Nanobody designs against bacterial small ribosomal subunit protein uS8

Target sequence: MTDPIADMLTRIRNANVVYRETVDVPASRMKRAIAQILKEEGFIRDYELVEDGKQGIIRLHLKYGPNRERVISGLKRISRPGLRVYAGYEELPRVLGGLGIAVLSTSKGIMTEKRARQEHIGGEVLCYVW

Starting nanobody, numbered sequentially: EVQLVESGGGLVQPGGSLRLSCAASGGTISSFILGWFRQAPGKEREFVAAISWARDKTAYADSVKGRFTISADNSKNTAYLQMNSLKPEDTAVYYCAKLPLFSADDWGQGTLVTVSS

Structure prediction before any mutation:
């Protein structure tokens, strides 16, 4: 059973634990949307697309504080291929009161629960990041 | 490894204020996300507030926004929860914890806050 989002989160977690500067994940449209959200929300410094003769690589530039604090404290896969998880707009999750984010797949694209709430839409809850 | 001990609870009248402390030992308080939680009798433990030094960010449950403030004194390796405009609904045992939490055994003794007239 393959879960590309879980693979991405695991690669980030492993790199973060050992304080790597970058982590590479196989590119896809959904993973790029997730990377963009991580950048916009301040969890990573940046990301770039690297050609590899195939689908490409997303290279994420990880972020740490001056005293080696990990900016990403945790990541959790919520919806899985074998057990999908959905939330209506009135039941959108909050991660640590808003300190973290929930990333959703909605009819209007991949977005945070905060944006989904503003758009009055629900969707599949892909992961939490905090 | 890191140990967190809550203190500062007590009896206070509605509208009053109280400051809780969360003293850390065996580790540096600023190296992780610290959260405050509370549990009223017969209810589930609920999130109150959290602070991330790495992201220079704080967050609060809707029920306490504007009334509670999380802070820390890194020289004393201690975090605080300043609770203002207290209501009877705030009565609970308050806990601080390193996030993320993995089991019920990660909780300390807590500190009791009673808000009653």
């Amino acid at each position: 059973m393959t879960d590309p989002i879980a693979d991405m989160l695991t690669r980030i977690r492993n790199a973060n634990v050992v304080y790597r500067e970058t982590v590479d994940v196989p590119a896809s449209r959904m993973k790029r949307a997730i990377a963009q959200i991580l950048k916009e929300e301040g969890f990573i410094r940046d990301y770039e697309l690297v050609e590899d003769g195939k689908q490409g690589i997303i290279r994420l530039h990880l972020k740490y504080g001056p005293n080696r604090e990990r900016v990403i404290s945790g990541l959790k896969r919520i919806s899985r291929p074998g057990l999908r998880v959905y939330a209506g707009y009135e039941e959108l999750p909050r991660v640590l009161g808003g300190l973290g984010i929930a990333v959703l797949s909605t009819s209007k694209g991949i977005m945070t629960e905060k944006r989904a709430r503003q758009e009055h839409i629900g969707g599949e809850v892909l992961c939490y990041v905090w | 490894e890191v140990q967190l001990v809550e203190s500062g609870g007590g009896l206070v009248q509605p509208g009053g204020s109280l400051r809780l402390s969360c003293a850390a030992s065996g580790g540096t308080i600023s190296s992780f996300i610290l959260g405050w939680f509370r549990q009223a009798p017969g209810k589930e433990r609920e999130f109150v507030a959290a602070i991330s030094w790495a992201r220079d960010k704080t967050a609060y449950a809707d029920s306490v926004k504007g009334r509670f403030t999380i802070s820390a004194d890194n020289s004393k390796n201690t975090a605080y929860l300043q609770m203002n405009s207290l209501k009877p609904e705030d009565t609970a045992v308050y806990y601080c914890a390193k996030l993320p939490l993995f089991s019920a055994d990660d909780w300390g003794q807590g500190t009791l806050v009673t808000v009653s007239s």

All structures here are models, and every statement about binding is a prediction drawn from them, not a measurement.

1. Changing L to I at position 99, in CDR3, is predicted to improve binding over the starting nanobody. Both side chains rest against the target's L96, so this hydrophobic contact does not explain the gain. Elsewhere, the binder's K57 gains a hydrogen bond to the backbone of target G98, which may contribute. This design becomes the current lead.

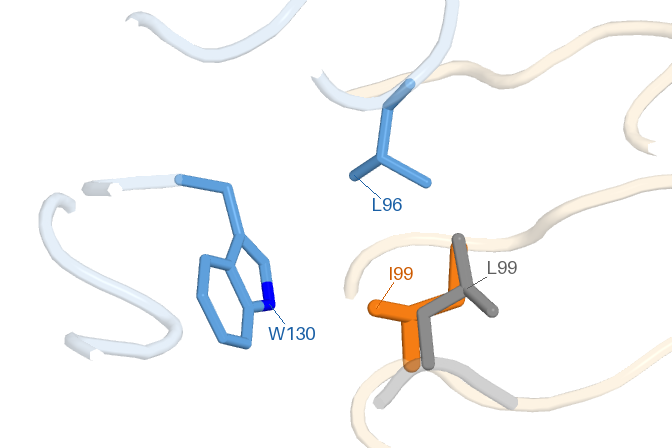
L to I at position 99 beside target L96 and W130, with the old side chain gray, the new one orange and target residues blue. These views use one predicted model apiece and draw its polar contacts as dashes; some don't hold up in repeat predictions, and the text doesn't count them.

2. With F to S at position 32, I to G at position 99 and P to E at position 100, the nanobody is predicted to bind more tightly. G99 gives up the contact with target L96, but its backbone hydrogen-bonds to target W130. Where P100 only grazed the surface, E100 forms a salt bridge with target R13.

In CDR1, S32 brushes target S73, whereas F32 had no lasting contact. The binder's S31 and I33 gain backbone hydrogen bonds to target R70 and S73, and I33 reaches L96, though the K57 bond is lost. The new polar pairings plausibly help, but no single change can be credited. All three carry forward in the current lead.

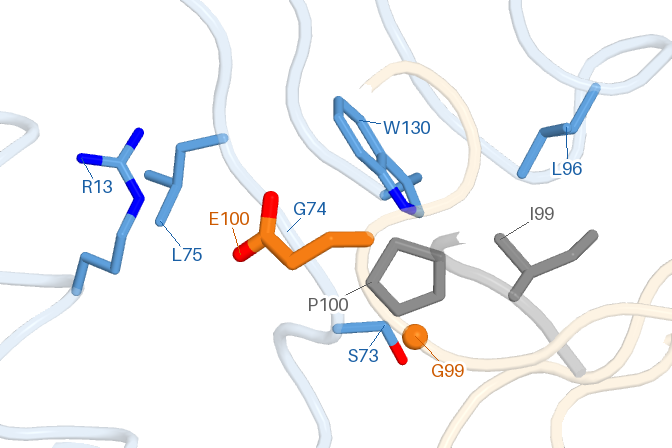
P to E at position 100 and I to G at position 99, with target R13, S73, L96 and W130.

3. Combining S to D at position 32 with S to K at position 52 is expected to give a much weaker binder. D32 forms a salt bridge with target R70, and K52, in CDR2, keeps serine's contact with target L99 while hydrogen-bonding to the backbone of V71 and W130. However, CDR1 loses both recently gained backbone bonds and its contact with target L96. A long, charged lysine may be costly to bury in this hydrophobic spot. Neither change is kept.

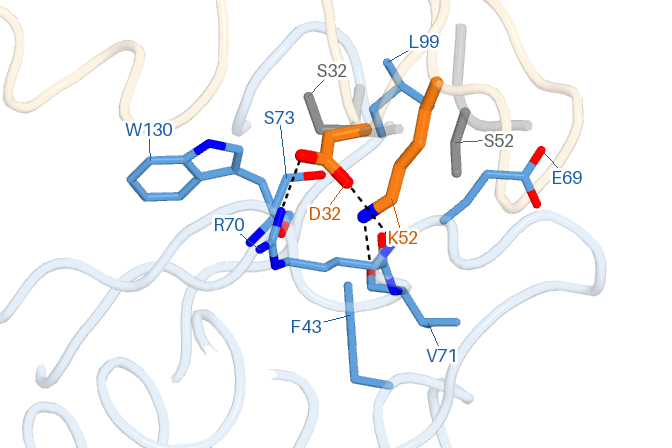
S to K at position 52 and S to D at position 32, with target R70, V71, L99 and W130.

4. Together, S to Y at position 30, A to F at position 59 and F to G at position 102 are predicted to impair binding. Y30 reaches target P66, F59 keeps target L99 but loses alanine's contact with G97, and G102 gives up phenylalanine's packing on L96 and W130. The pose shifts, and CDR1 trades its hydrogen bonds with target R70 and S73 for bonds with E69. The larger side chains may be displacing the binder, though the changes cannot be separated. The current lead stands.

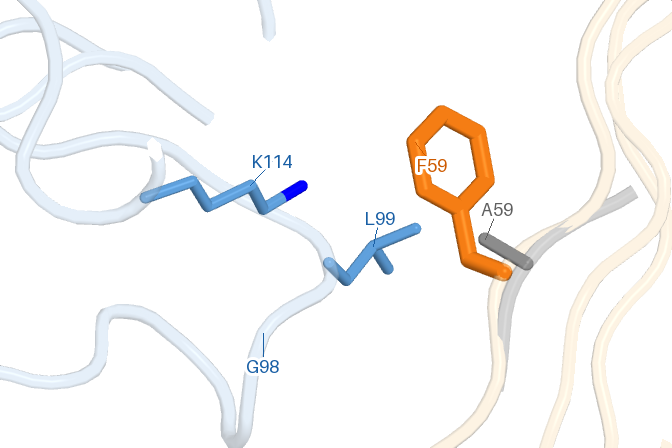
A to F at position 59 near target G98, L99 and K114, with the old binder overlaid on the new pose.

5. The next design has I to S at position 33, R to G at position 55 and K to L at position 57, and is predicted to bind far more weakly. S33 hydrogen-bonds to target S73 but abandons isoleucine's packing on L96, L99 and W130. G55 loses arginine's contacts with target F43, V71 and L99, while L57 touches L99 as lysine did. The binder's E100 also loses its salt bridge. Stripping two side chains from hydrophobic surface is a likely cause, and the design is dropped.

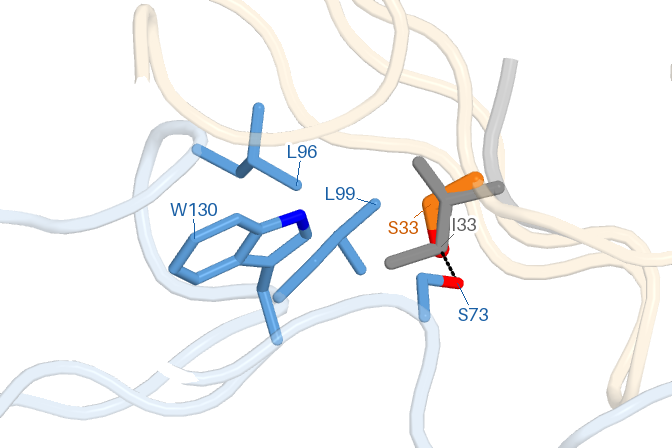
I to S at position 33, with target S73, L96, L99 and W130.

6. A weaker binder is expected from S to G at position 52, G to A at position 99 and E to M at position 100. G52 hardly reaches target L99, and A99 lacks glycine's backbone bond to W130. M100 lies against target L96 but cannot pair with the positive charge of R13. The added hydrophobic contact apparently fails to cover these losses, and the current lead stays.

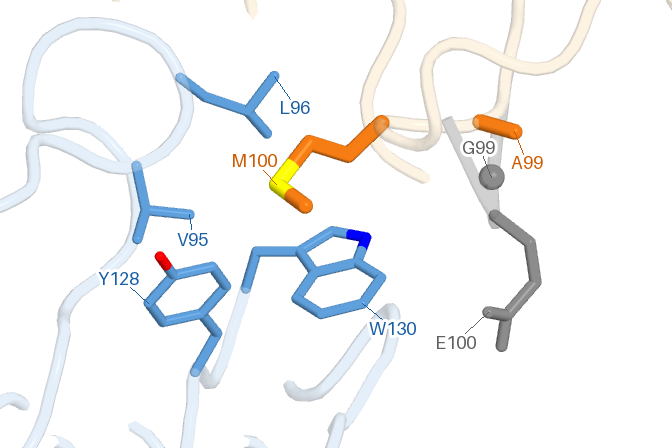
E to M at position 100 and G to A at position 99 near target L96 and W130, with the old binder overlaid on the new pose.

7. Changing S to H at position 30 leaves predicted binding about the same. Histidine rests against target E69, which serine only skims, but this extra contact seems to be worth little. The current lead keeps serine.

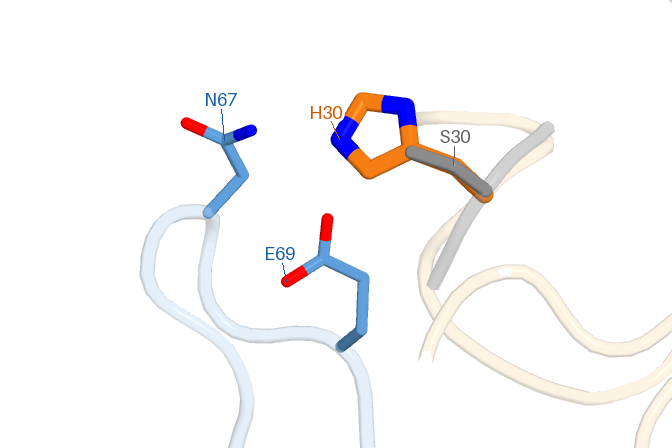
S to H at position 30, with target N67 and E69.

8. With S to I at position 31, the nanobody is predicted to bind more weakly. Serine's backbone bond to target R70 disappears, and isoleucine only grazes E69. The binder's S30 and S32 find new bonds to the backbone of target N67 and R70, but I33 loses its S73 bond and L96 contact, and A54 leaves E69. A branched hydrophobic residue may sit poorly beside this charged target loop, so S31 remains.

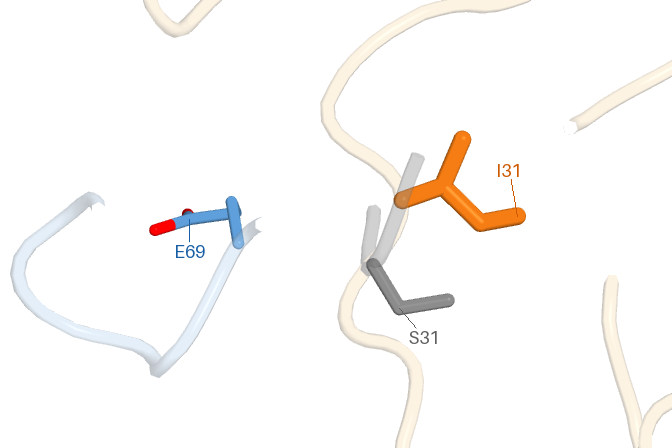
S to I at position 31, next to target E69.

9. Pairing G to N at position 99 with L to Y at position 101 makes little difference to predicted binding. The backbone bond from position 99 to target W130 goes, as do the binder's E100 salt bridge and F102 contact with W130. In exchange, Y101 lies against target K76, Y128 and W130, where leucine touched L96 and W130, and the binder's framework F37 reaches L96. The new aromatic packing may offset the losses. The current lead is unchanged.

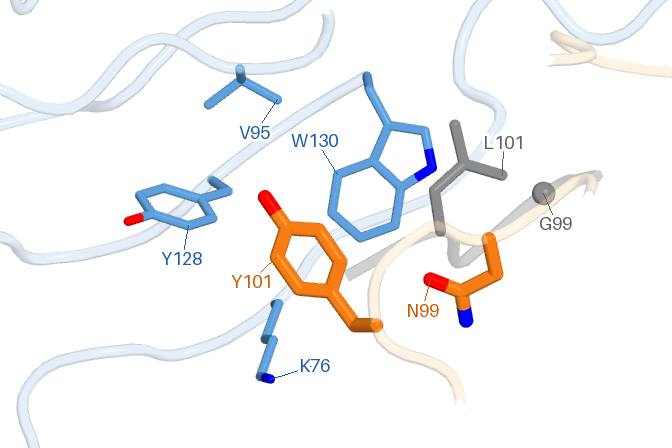
L to Y at position 101 and G to N at position 99 near target K76, Y128 and W130, with the old binder overlaid on the new pose.

10. Predicted binding holds roughly steady with F to L at position 102. Leucine covers target L96 and W130 as phenylalanine does, suggesting that a ring is unnecessary. The binder's A54 gains a backbone bond to target E69, while CDR1 loses its R70 and S73 bonds and L96 contact. Those losses alone therefore need not impair predicted binding. The change is not kept.

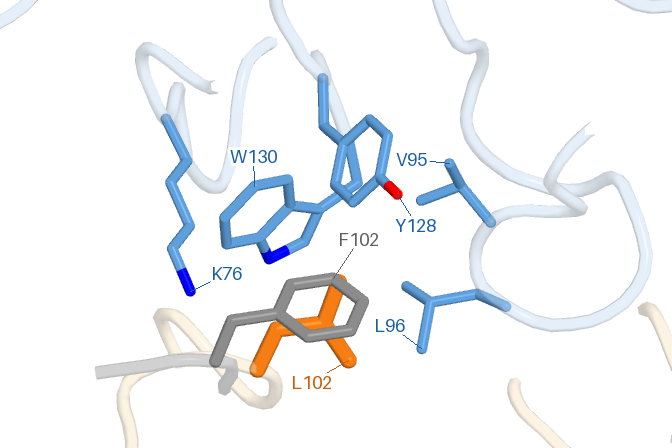
F to L at position 102, with target K76, V95, L96, Y128 and W130.

11. Changing I to M at position 33 and G to A at position 99 is predicted to impair binding severely. M33 keeps all of isoleucine's contacts, but A99 leans on target S73 instead of bonding to W130. The binder's E100 loses target R13, and L101 loses L96. Glycine may allow a CDR3 shape that alanine disfavors, although methionine could share the blame. The current lead stays.

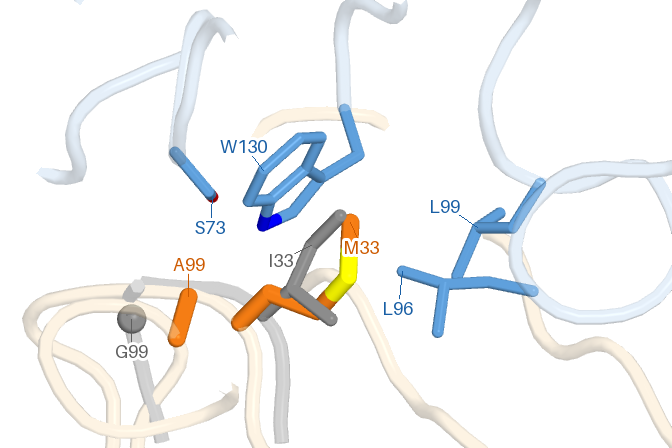
I to M at position 33 and G to A at position 99, with target S73, L96, L99 and W130.

12. The design with I to F at position 33 and A to G at position 54 is expected to be a weaker binder. F33 touches the same target residues as isoleucine but loses the backbone bond to S73, perhaps because the ring is too bulky. Without alanine's methyl group, position 54 only skims target E69 and V71. Either change could be responsible, and both are discarded.

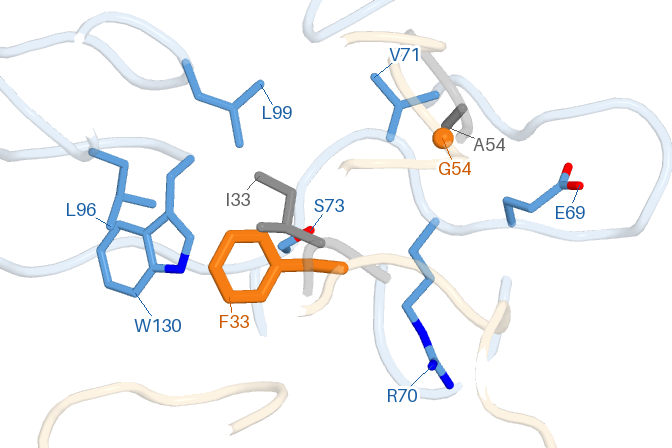
I to F at position 33 and A to G at position 54, with target E69, V71, S73 and W130.

13. On its own, S to N at position 52 is predicted to impair binding. Asparagine keeps the contact with target L99 and adds a hydrogen bond to the V71 backbone. The binder's R55 also bonds to the backbone of target E41, but K57 comes off L99. As with lysine here, new bonds bring no predicted gain, suggesting that the space suits a small side chain. S52 stays.

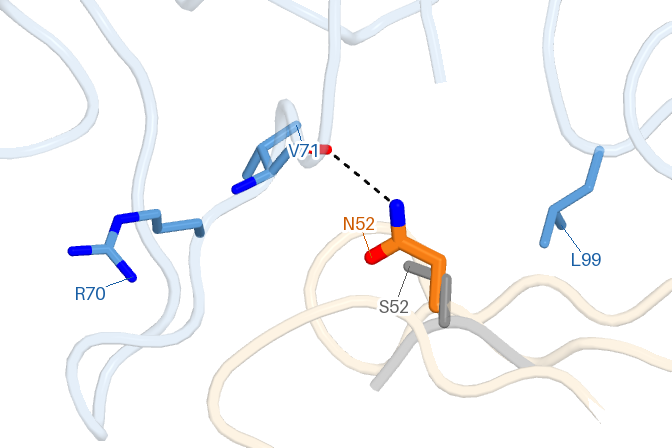
S to N at position 52, with target R70, V71 and L99.

14. Changing I to V at position 33 and T to V at position 58 is predicted to improve binding. V33 retains the backbone bond to target S73 and the packing on S73, L99 and W130, giving up only L96. In CDR2, V58 just brushes target L99, as threonine did. The contacts do not explain the gain, though the shorter side chain at 33 may fit more comfortably. Both changes enter the current lead.

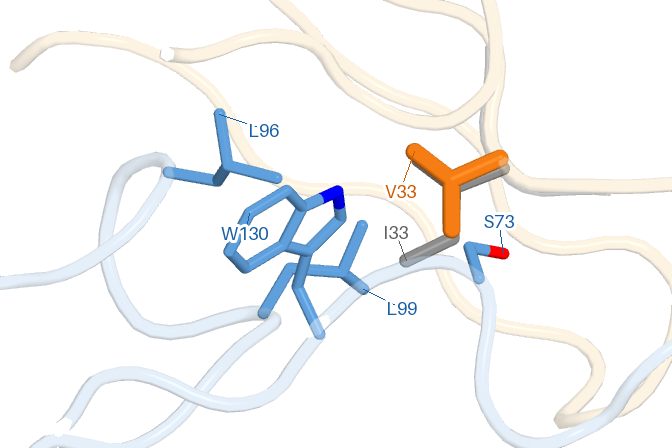
I to V at position 33, with target S73, L96, L99 and W130.

15. With S to F at position 32, V to I at position 33 and E to D at position 100, the design is predicted to bind more weakly. F32 loses serine's light touch on target S73, and I33 lacks valine's backbone bond there. D100 rests on target W130 and loses the R13 salt bridge, plausibly because aspartate is one carbon shorter. The binder's S31 and A54 also disengage from target R70 and E69. None of the changes is kept.

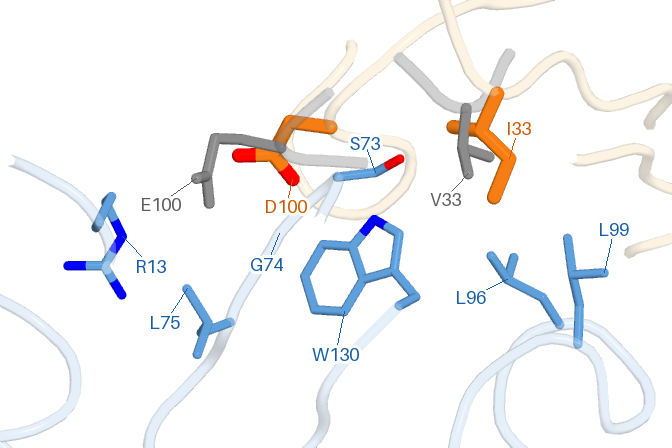
V to I at position 33 and E to D at position 100, with target R13, S73 and W130.

16. Combining S to T at position 30 with F to A at position 102 leaves predicted binding essentially unchanged. Threonine skims target E69 as serine does. Phenylalanine covers target K76, V95, L96, Y128 and W130, whereas alanine scarcely reaches K76, although the binder's A50 picks up L96. That broad aromatic contact seems to matter less than its size suggests. The current lead stands.

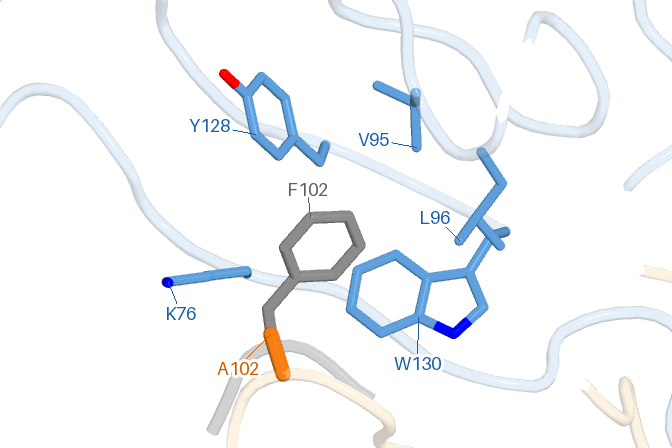
F to A at position 102, with target K76, V95, L96, Y128 and W130.

The best overall is design 14, which is predicted, with a confidently modeled interface, to bind far more tightly than the starting nanobody. It differs from the start in carrying S32, V33, V58, G99 and E100.

Final sequence: EVQLVESGGGLVQPGGSLRLSCAASGGTISSSVLGWFRQAPGKEREFVAAISWARDKVAYADSVKGRFTISADNSKNTAYLQMNSLKPEDTAVYYCAKGELFSADDWGQGTLVTVSS

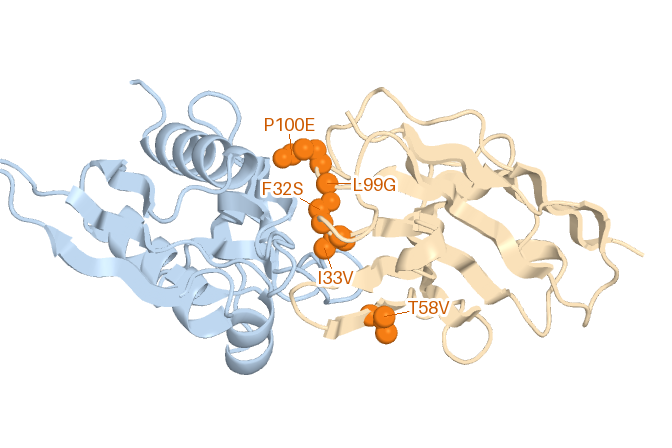
The whole final complex, with the target pale blue, the binder pale orange and side chains that differ from the start as orange spheres.

Against uS8, the predictions favor covering the hydrophobic surface around target L96, L99 and W130 with closely fitting side chains. Binder position 33 does best with a compact, branched hydrophobic residue, and L101 and framework F37 and F47 cover target L96. In CDR2, the models favor small residues at 52, 54 and 59, with the long R55 lying across target F43 and V71 and bonding to the L99 backbone.

Around that patch, the favored arrangement has binder S31 and V33 making backbone bonds to target R70 and S73, G99 bonding to W130, and E100 reaching R13. Binder positions 30 and 102 appear more tolerant.

The predictions argue most directly against isoleucine at binder position 31 and asparagine at 52. Alanine at 99, lysine or glycine at 52, serine, methionine or phenylalanine at 33, glycine at 55, and aspartate or methionine at 100 also look unfavorable, though each appears only alongside other changes. Extra hydrogen bonds or salt bridges are not enough in these models when the neighboring fit suffers.